# Variants of a minibinder against a Kurthia LprI family protein

The binder covered a largely helical surface of a lysozyme inhibitor LprI family protein from Kurthia, where aliphatic and aromatic side chains lay among charged and polar ones. Every effect reported here rested on a computed assessment of a predicted complex, so neither structures nor outcomes were measured.

Target sequence: MNKATLIGQNFDEAAYAIDGERQDSFDPMLKAFDTSYKQWDALLNEIYGTLKSCLSSSEFTVLHDIQRNWIKERDYNAGSASAYSEYAPEIAYTESLAASTRERCYALLEQYRETLR

Starting design, a minibinder of 64 residues: MSLFDDFSDEEIDKVVDDIVELRKQGYSIKEAFYELAERLMEGYSEYEAFLLVFAAFKVYVKQQ

A model of the two together, with the target as the first chain:
């Protein structure tokens, strides 16, 4: 059994309901994206904290400023995704948060790998 | 701290051993990171694979 199929990045193709019209307070697709966002956010914070210990003070100041601006962009893009979603604004919002945060983890992991010899 | 509690010490140590083995085979640190993340995604979610590889590299670096 593959855990990636149960909780991973293919929820939008394979696992979620095609018809969300009967959704109550616990939409499985919304829950899956919310879980994904929280997981990637936790990893992001861990990588960020590790970079604080690895980078020089000046390098970390640059990263800190970039990260503050990125949070604003993340939230703006999620709001935009929600605003343009005709049928599922809450899902679009949360999917955007998860995708943006995953992408940012990739970027910070790349920066971390550059600190390794 | 608590984020890595999702994995046993044995799981992390196994990946550390894999890093060492790949390095002996001539993989750069960067190549080993990508290779192990890919391998782990066969049995872990993408998130879990990256978290585990990241945890293992933190341990590996301390042991050098």
């Amino acid at each position: 059994m593959n855990k990636a199929t149960l909780i991973g990045q293919n929820f939008d193709e394979a696992a979620y309901a095609i018809d969300g019209e009967r959704q109550d307070s616990f939409d499985p697709m919304l829950k899956a994206f919310d879980t994904s966002y929280k997981q990637w956010d936790a990893l992001l914070n861990e990588i960020y904290g590790t970079l604080k210990s690895c980078l020089s003070s000046s390098e970390f100041t640059v990263l800190h400023d970039i990260q503050r601006n990125w949070i604003k962009e993340r939230d703006y893009n999620a709001g935009s995704a929600s605003a343009y979603s005709e049928y599922a604004p809450e899902i679009a919002y949360t999917e955007s948060l998860a995708a943006s945060t995953r992408e940012r983890c990739y970027a910070l992991l790349e920066q971390y790998r550059e600190t390794l010899r | 701290m608590s984020l890595f509690d999702d994995f046993s010490d044995e799981e992390i140590d196994k990946v550390v051993d894999d890093i060492v083995e790949l390095r002996k085979q001539g993989y750069s640190i960067k190549e080993a990171f990508y290779e192990l993340a890919e391998r782990l995604m066969e049995g872990y979610s993408e998130y879990e694979a990256f978290l585990l590889v990241f945890a293992a590299f933190k341990v590996y670096v301390k042991q050098q």

In the starting model, the binder met the target through E46, Y47, F50, F54, F57 and K58 on helix 3, through I29, K30, F33 and Y34 on helix 2, and through L3 and F4 in the N-terminal loop. Both chains had a glutamate at position 46. Each step applied one or two mutations to the running best, the highest-ranked design up to that point, and was judged against it.

1. Binding to the target after E42K was predicted to improve. Neither glutamate nor lysine at this helix 2 position made a lasting target contact, although binder I29 gained packing against target R113. The charge reversal may have acted indirectly, but the contacts did not establish how. E42K was carried forward.

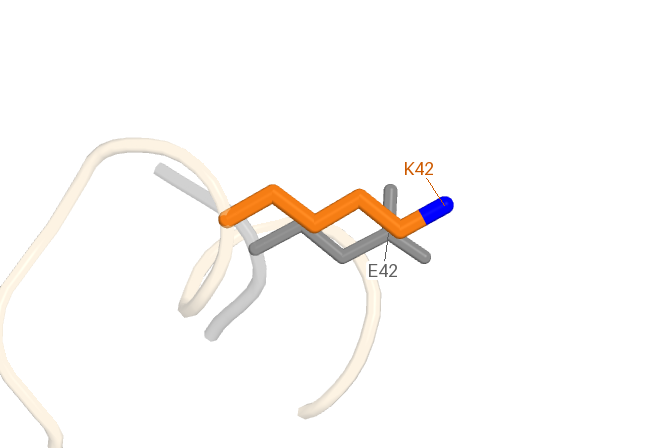
The E42K site, with the old side chain gray and the new one orange; target residues, blue in close-ups, were too distant to be drawn. Here and below, any dashes link polar atoms that lie close in one sampled model; the text follows the consensus of the predictions, so the two can differ.

2. The binder with M1Y and F57L was expected to bind far less avidly than the running best. Loop position 1 had no stable target contact before or after. On helix 3, L57 kept the phenylalanine's contact with target L116 and added Y112, while binder F50 gained target W40 and binder I29 lost target L116. These exchanges did not readily explain so large a decline, and neither mutation was tested alone. Both were discarded.

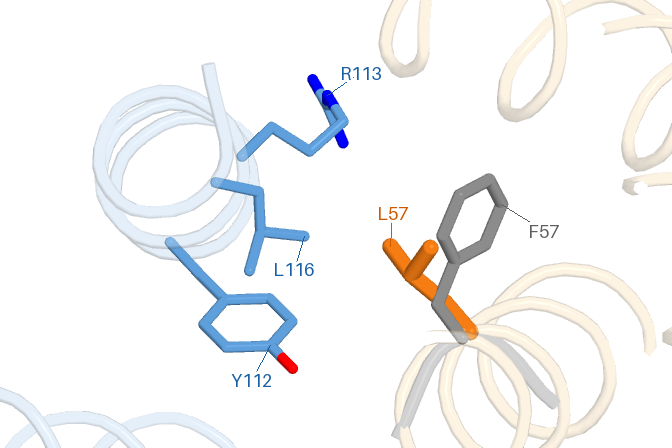
F57L beside target Y112, R113 and L116.

3. The variant with Y47E and F57Y was predicted to bind far more weakly than the running best. Binder Y47 had rested against target Q39, W40 and L43, and binder F57 against target L116. The variant could not be placed reliably on the target, leaving its contacts unknown. Both mutations added polarity at largely nonpolar contacts, but this step could not separate their effects.

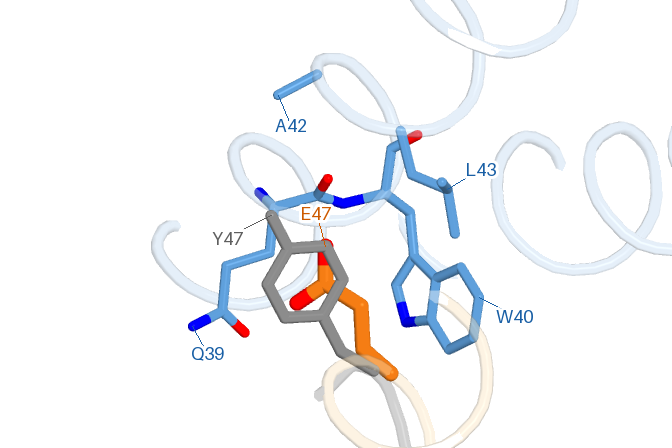
Y47E, overlaid on the earlier pose, with target Q39, W40, A42 and L43.

4. As a result of Y47K, predicted affinity decreased sharply, and no dependable binding arrangement emerged. A flexible, charged lysine was probably a poor substitute for the broad ring that helix 3 had laid against target Q39, W40 and L43.

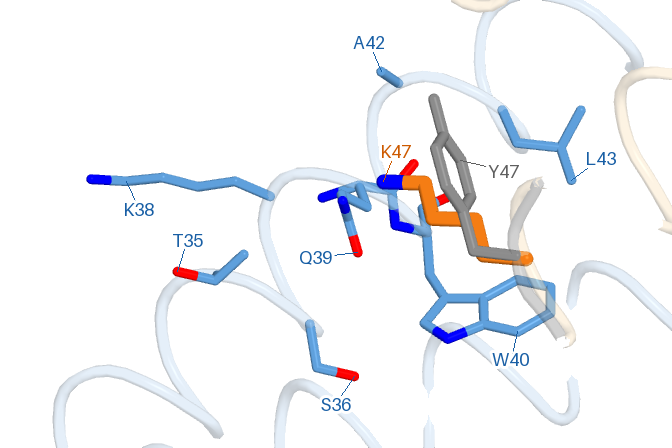
Y47K, overlaid on the earlier pose, with target residues including Q39, W40 and L43.

5. Under Y47F and F54Y together, computed affinity went down steeply, and the binder's placement became uncertain. The pair removed a hydroxyl from the ring beside target Q39, W40 and L43, and added one to the helix 3 ring that had nestled among target E46, I47, T50, L109 and Y112. Preserving both aromatic rings was therefore not enough in the model.

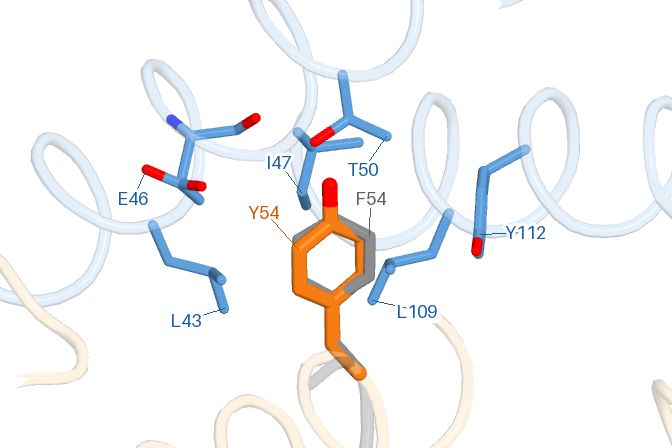
F54Y from the double mutant, overlaid on the earlier pose, with target L43, E46, I47, T50, L109 and Y112.

6. Binding after Y47T was predicted to be greatly reduced, with no trustworthy model of the complex. Threonine, being short and branched near the backbone, probably could not cover target Q39, W40 and L43 as tyrosine had, and may also have suited the helix less well.

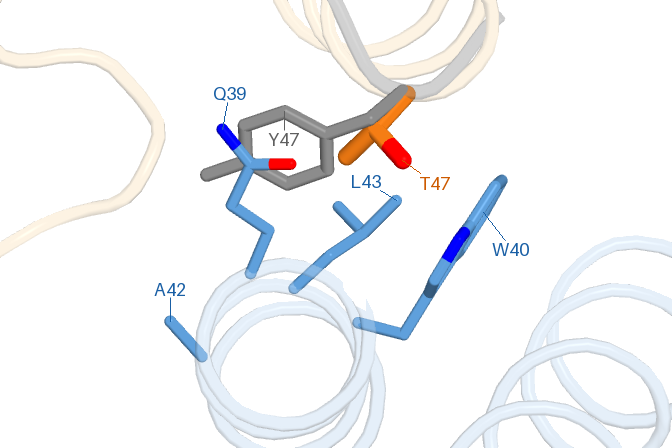
Y47T, overlaid on the earlier pose, with target Q39, W40, A42 and L43.

7. The binder with F54Y alone was expected to bind far less avidly than the running best, and its position on the target was unresolved. The site lined by target I47, L109 and Y112 may have offered the added hydroxyl neither room nor a hydrogen-bond partner. This mutation could by itself account for the decline in step 5, leaving the effect of Y47F unknown.

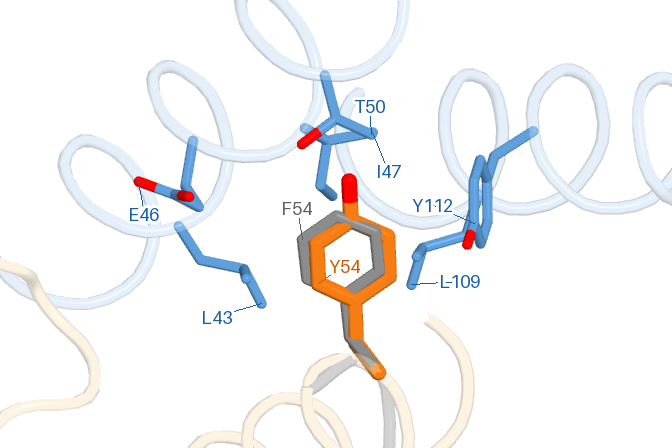
F54Y, overlaid on the earlier pose, among target L43, E46, I47, T50, L109 and Y112.

8. The variant with Y47E alone was predicted to bind much more weakly than the running best, and could not be positioned with confidence. Glutamate presumably gave up the ring's packing while bringing a charge beside nonpolar target W40 and L43. The decline in step 3 thus needed no contribution from F57Y.

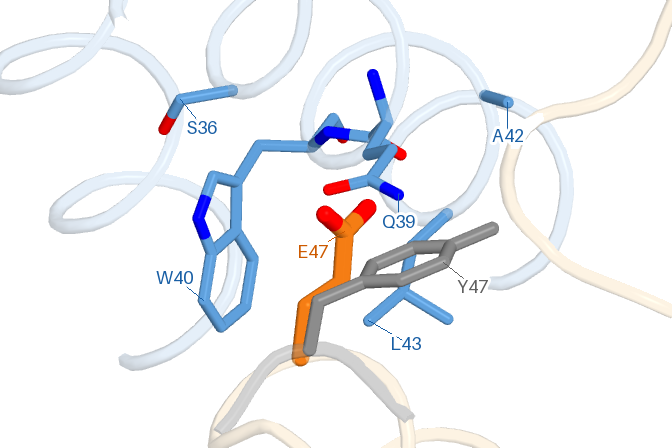
Y47E, overlaid on the earlier pose, with target S36, Q39, W40, A42 and L43.

9. As a result of binder mutation E46L, modelled affinity decreased greatly. This helix 3 glutamate had formed a salt bridge with target R102 and a hydrogen bond with target Y106, while lying against target W40. Leucine could supply neither polar interaction, which may explain why no reliable complex was obtained.

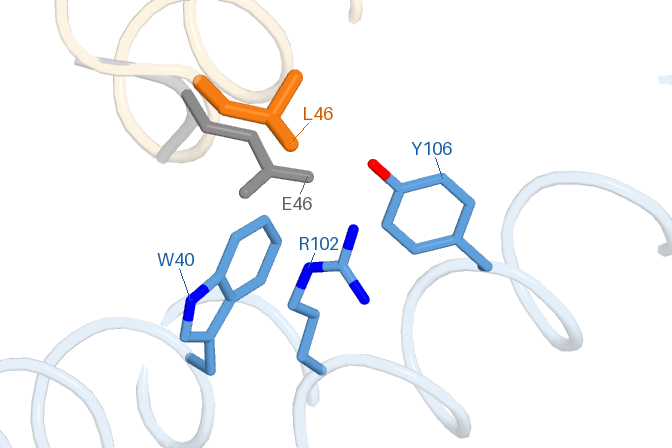
Binder E46L, overlaid on the earlier pose, with target W40, R102 and Y106.

10. Under binder mutation E46Q, predicted affinity went down sharply, and the new contacts could not be assigned. Glutamine retained the approximate size of glutamate and could still form hydrogen bonds, but lacked its charge. This suggested that pairing with target R102 was central to the position's role.

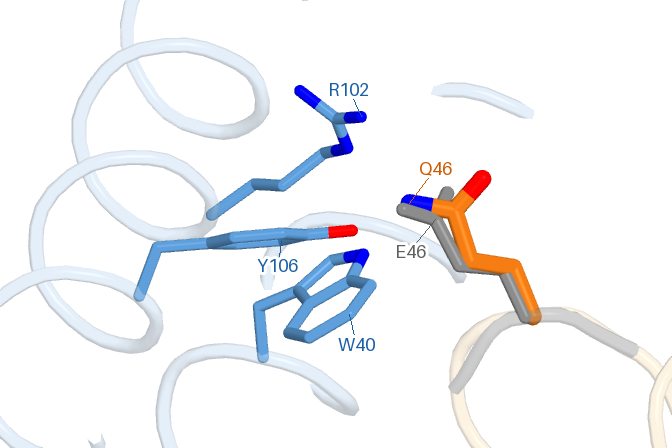
Binder E46Q, overlaid on the earlier pose, with target W40, R102 and Y106.

11. Binding after Y47N was computed to be much weaker, with the binder's orientation left in doubt. A small, neutral amide served no better than charged side chains had, so the common cause was probably loss of the ring against target Q39, W40 and L43. The running best still carried E42K alone.

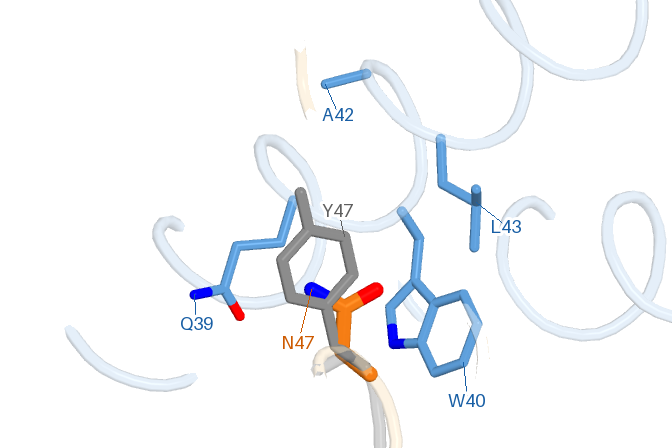
Y47N, overlaid on the earlier pose, with target Q39, W40, A42 and L43.

12. The binder with Y34D and V61A was expected to bind more avidly than the running best. On helix 2, Y34 had packed against and hydrogen-bonded to target R113, which D34 only grazed. On helix 3, V61 had leaned on target L116, whereas A61 merely brushed target Y112 and L116. The reduced contact did not explain the gain. Aspartate may have complemented the nearby arginine's charge, but neither mutation could be credited separately. Both were carried forward.

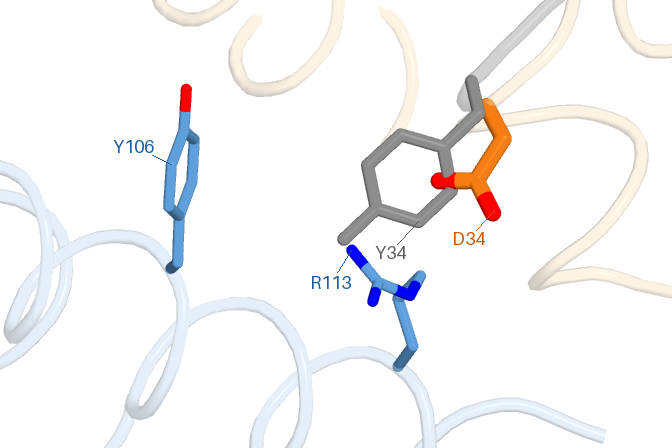
Y34D near target Y106 and R113.

13. The variant with E46Y and F50W was predicted to bind far more weakly than the running best, and yielded no credible placement. Binder E46 had paired with target R102 and Y106, while F50, a turn along helix 3, had contacted target W40, Y106 and L109. Losing the carboxylate was a plausible cause, given steps 9 and 10, so tolerance for tryptophan at position 50 remained unsettled.

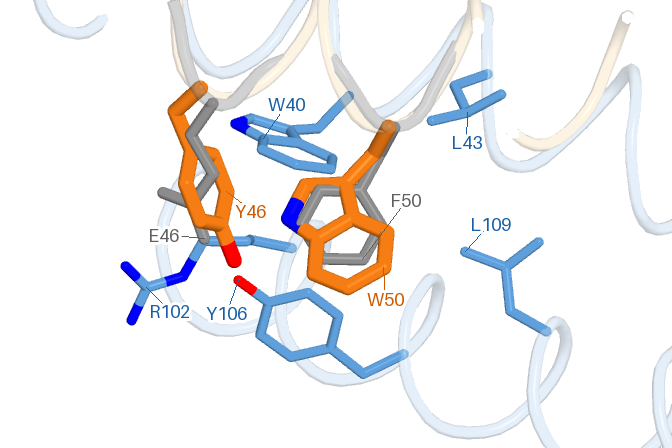
Binder F50W and E46Y, overlaid on the earlier pose, with target W40, L43, R102, Y106 and L109.

14. As a result of D6Q, predicted affinity increased. The mutation removed a negative charge from the N-terminal loop, where neither side chain engaged the target consistently. Binder L3 gained packing against target E46, while binder K58 lost its salt bridge to that residue, a trade that offered no clear explanation. D6Q was carried forward.

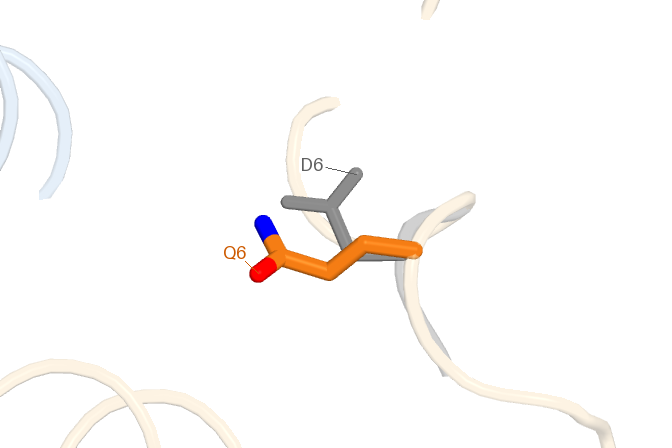
The D6Q site, with no target residue near enough to be drawn.

15. Under F54I and F57Y, computed affinity went down greatly. The binder shifted, and the extensive packing of F54 shrank to a glancing contact between binder I54 and target I47. Binder Y57 did not retain the contact with target L116, and binder L3, I29 and F33 lost their packing against target E46, R113 and L109, respectively. Isoleucine may have underfilled its site, although the new hydroxyl at position 57 could also have contributed.

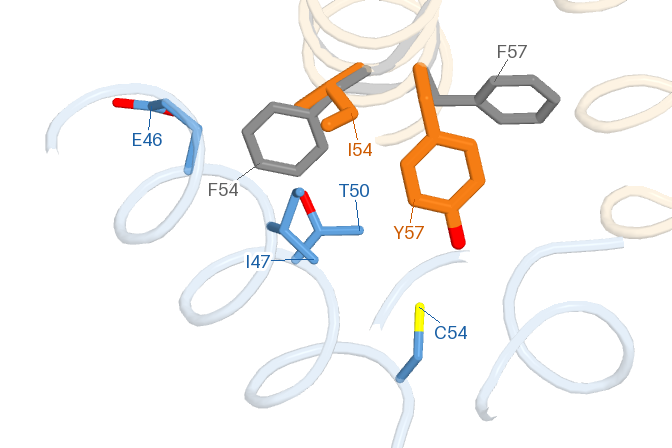
F54I and F57Y, with the old binder overlaid on the new pose, near target E46, I47, T50 and C54.

16. Binding after K30Q and F54I was predicted to be greatly reduced, and the complex was too uncertain to interpret. On helix 2, K30 had formed a salt bridge with target E110, while lying close to the like charge of target R113. The pair removed both that lysine's charge and the ring at position 54. F54I, shared with step 15, was the likelier cause, but was never isolated.

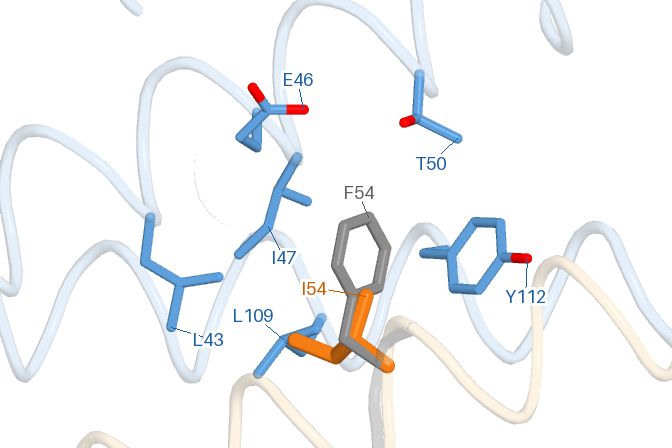
F54I, overlaid on the earlier pose, with target L43, E46, I47, T50, L109 and Y112.

The best design overall came from step 14 and carried D6Q, Y34D, E42K and V61A. It ranked far above the starting design, and its interface was predicted with confidence.

Final sequence: MSLFDQFSDEEIDKVVDDIVELRKQGYSIKEAFDELAERLMKGYSEYEAFLLVFAAFKVYAKQQ

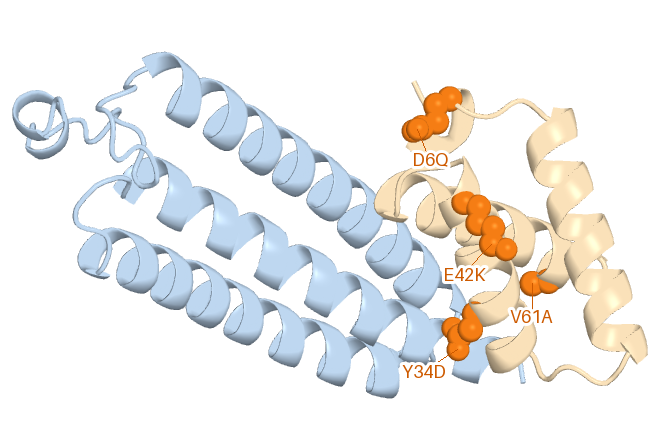
The final complex, with the target pale blue, the binder pale orange and the side chains of D6Q, Y34D, E42K and V61A as orange spheres.

Against this target, the predictions favored an interface built on binder helix 3: glutamate at position 46 to meet target R102 and Y106, tyrosine at 47 to cover target Q39, W40 and L43, and phenylalanine at 54 to fill the site around target I47, L109 and Y112. Binder F50, L51 and F57 extended the nonpolar face, supported by L3, F4, I29 and F33, while binder K30 paired with target E110 and binder K58 hydrogen-bonded to target T50. None of these supporting positions was tested alone.

The predictions argued against neutralizing binder E46, replacing Y47 with a charged or small polar residue, or adding a hydroxyl to F54. Combinations containing F54I or a replacement for F57 also fared poorly. The favored designs kept the central side chains intact and varied positions at the edge of the interface or outside it.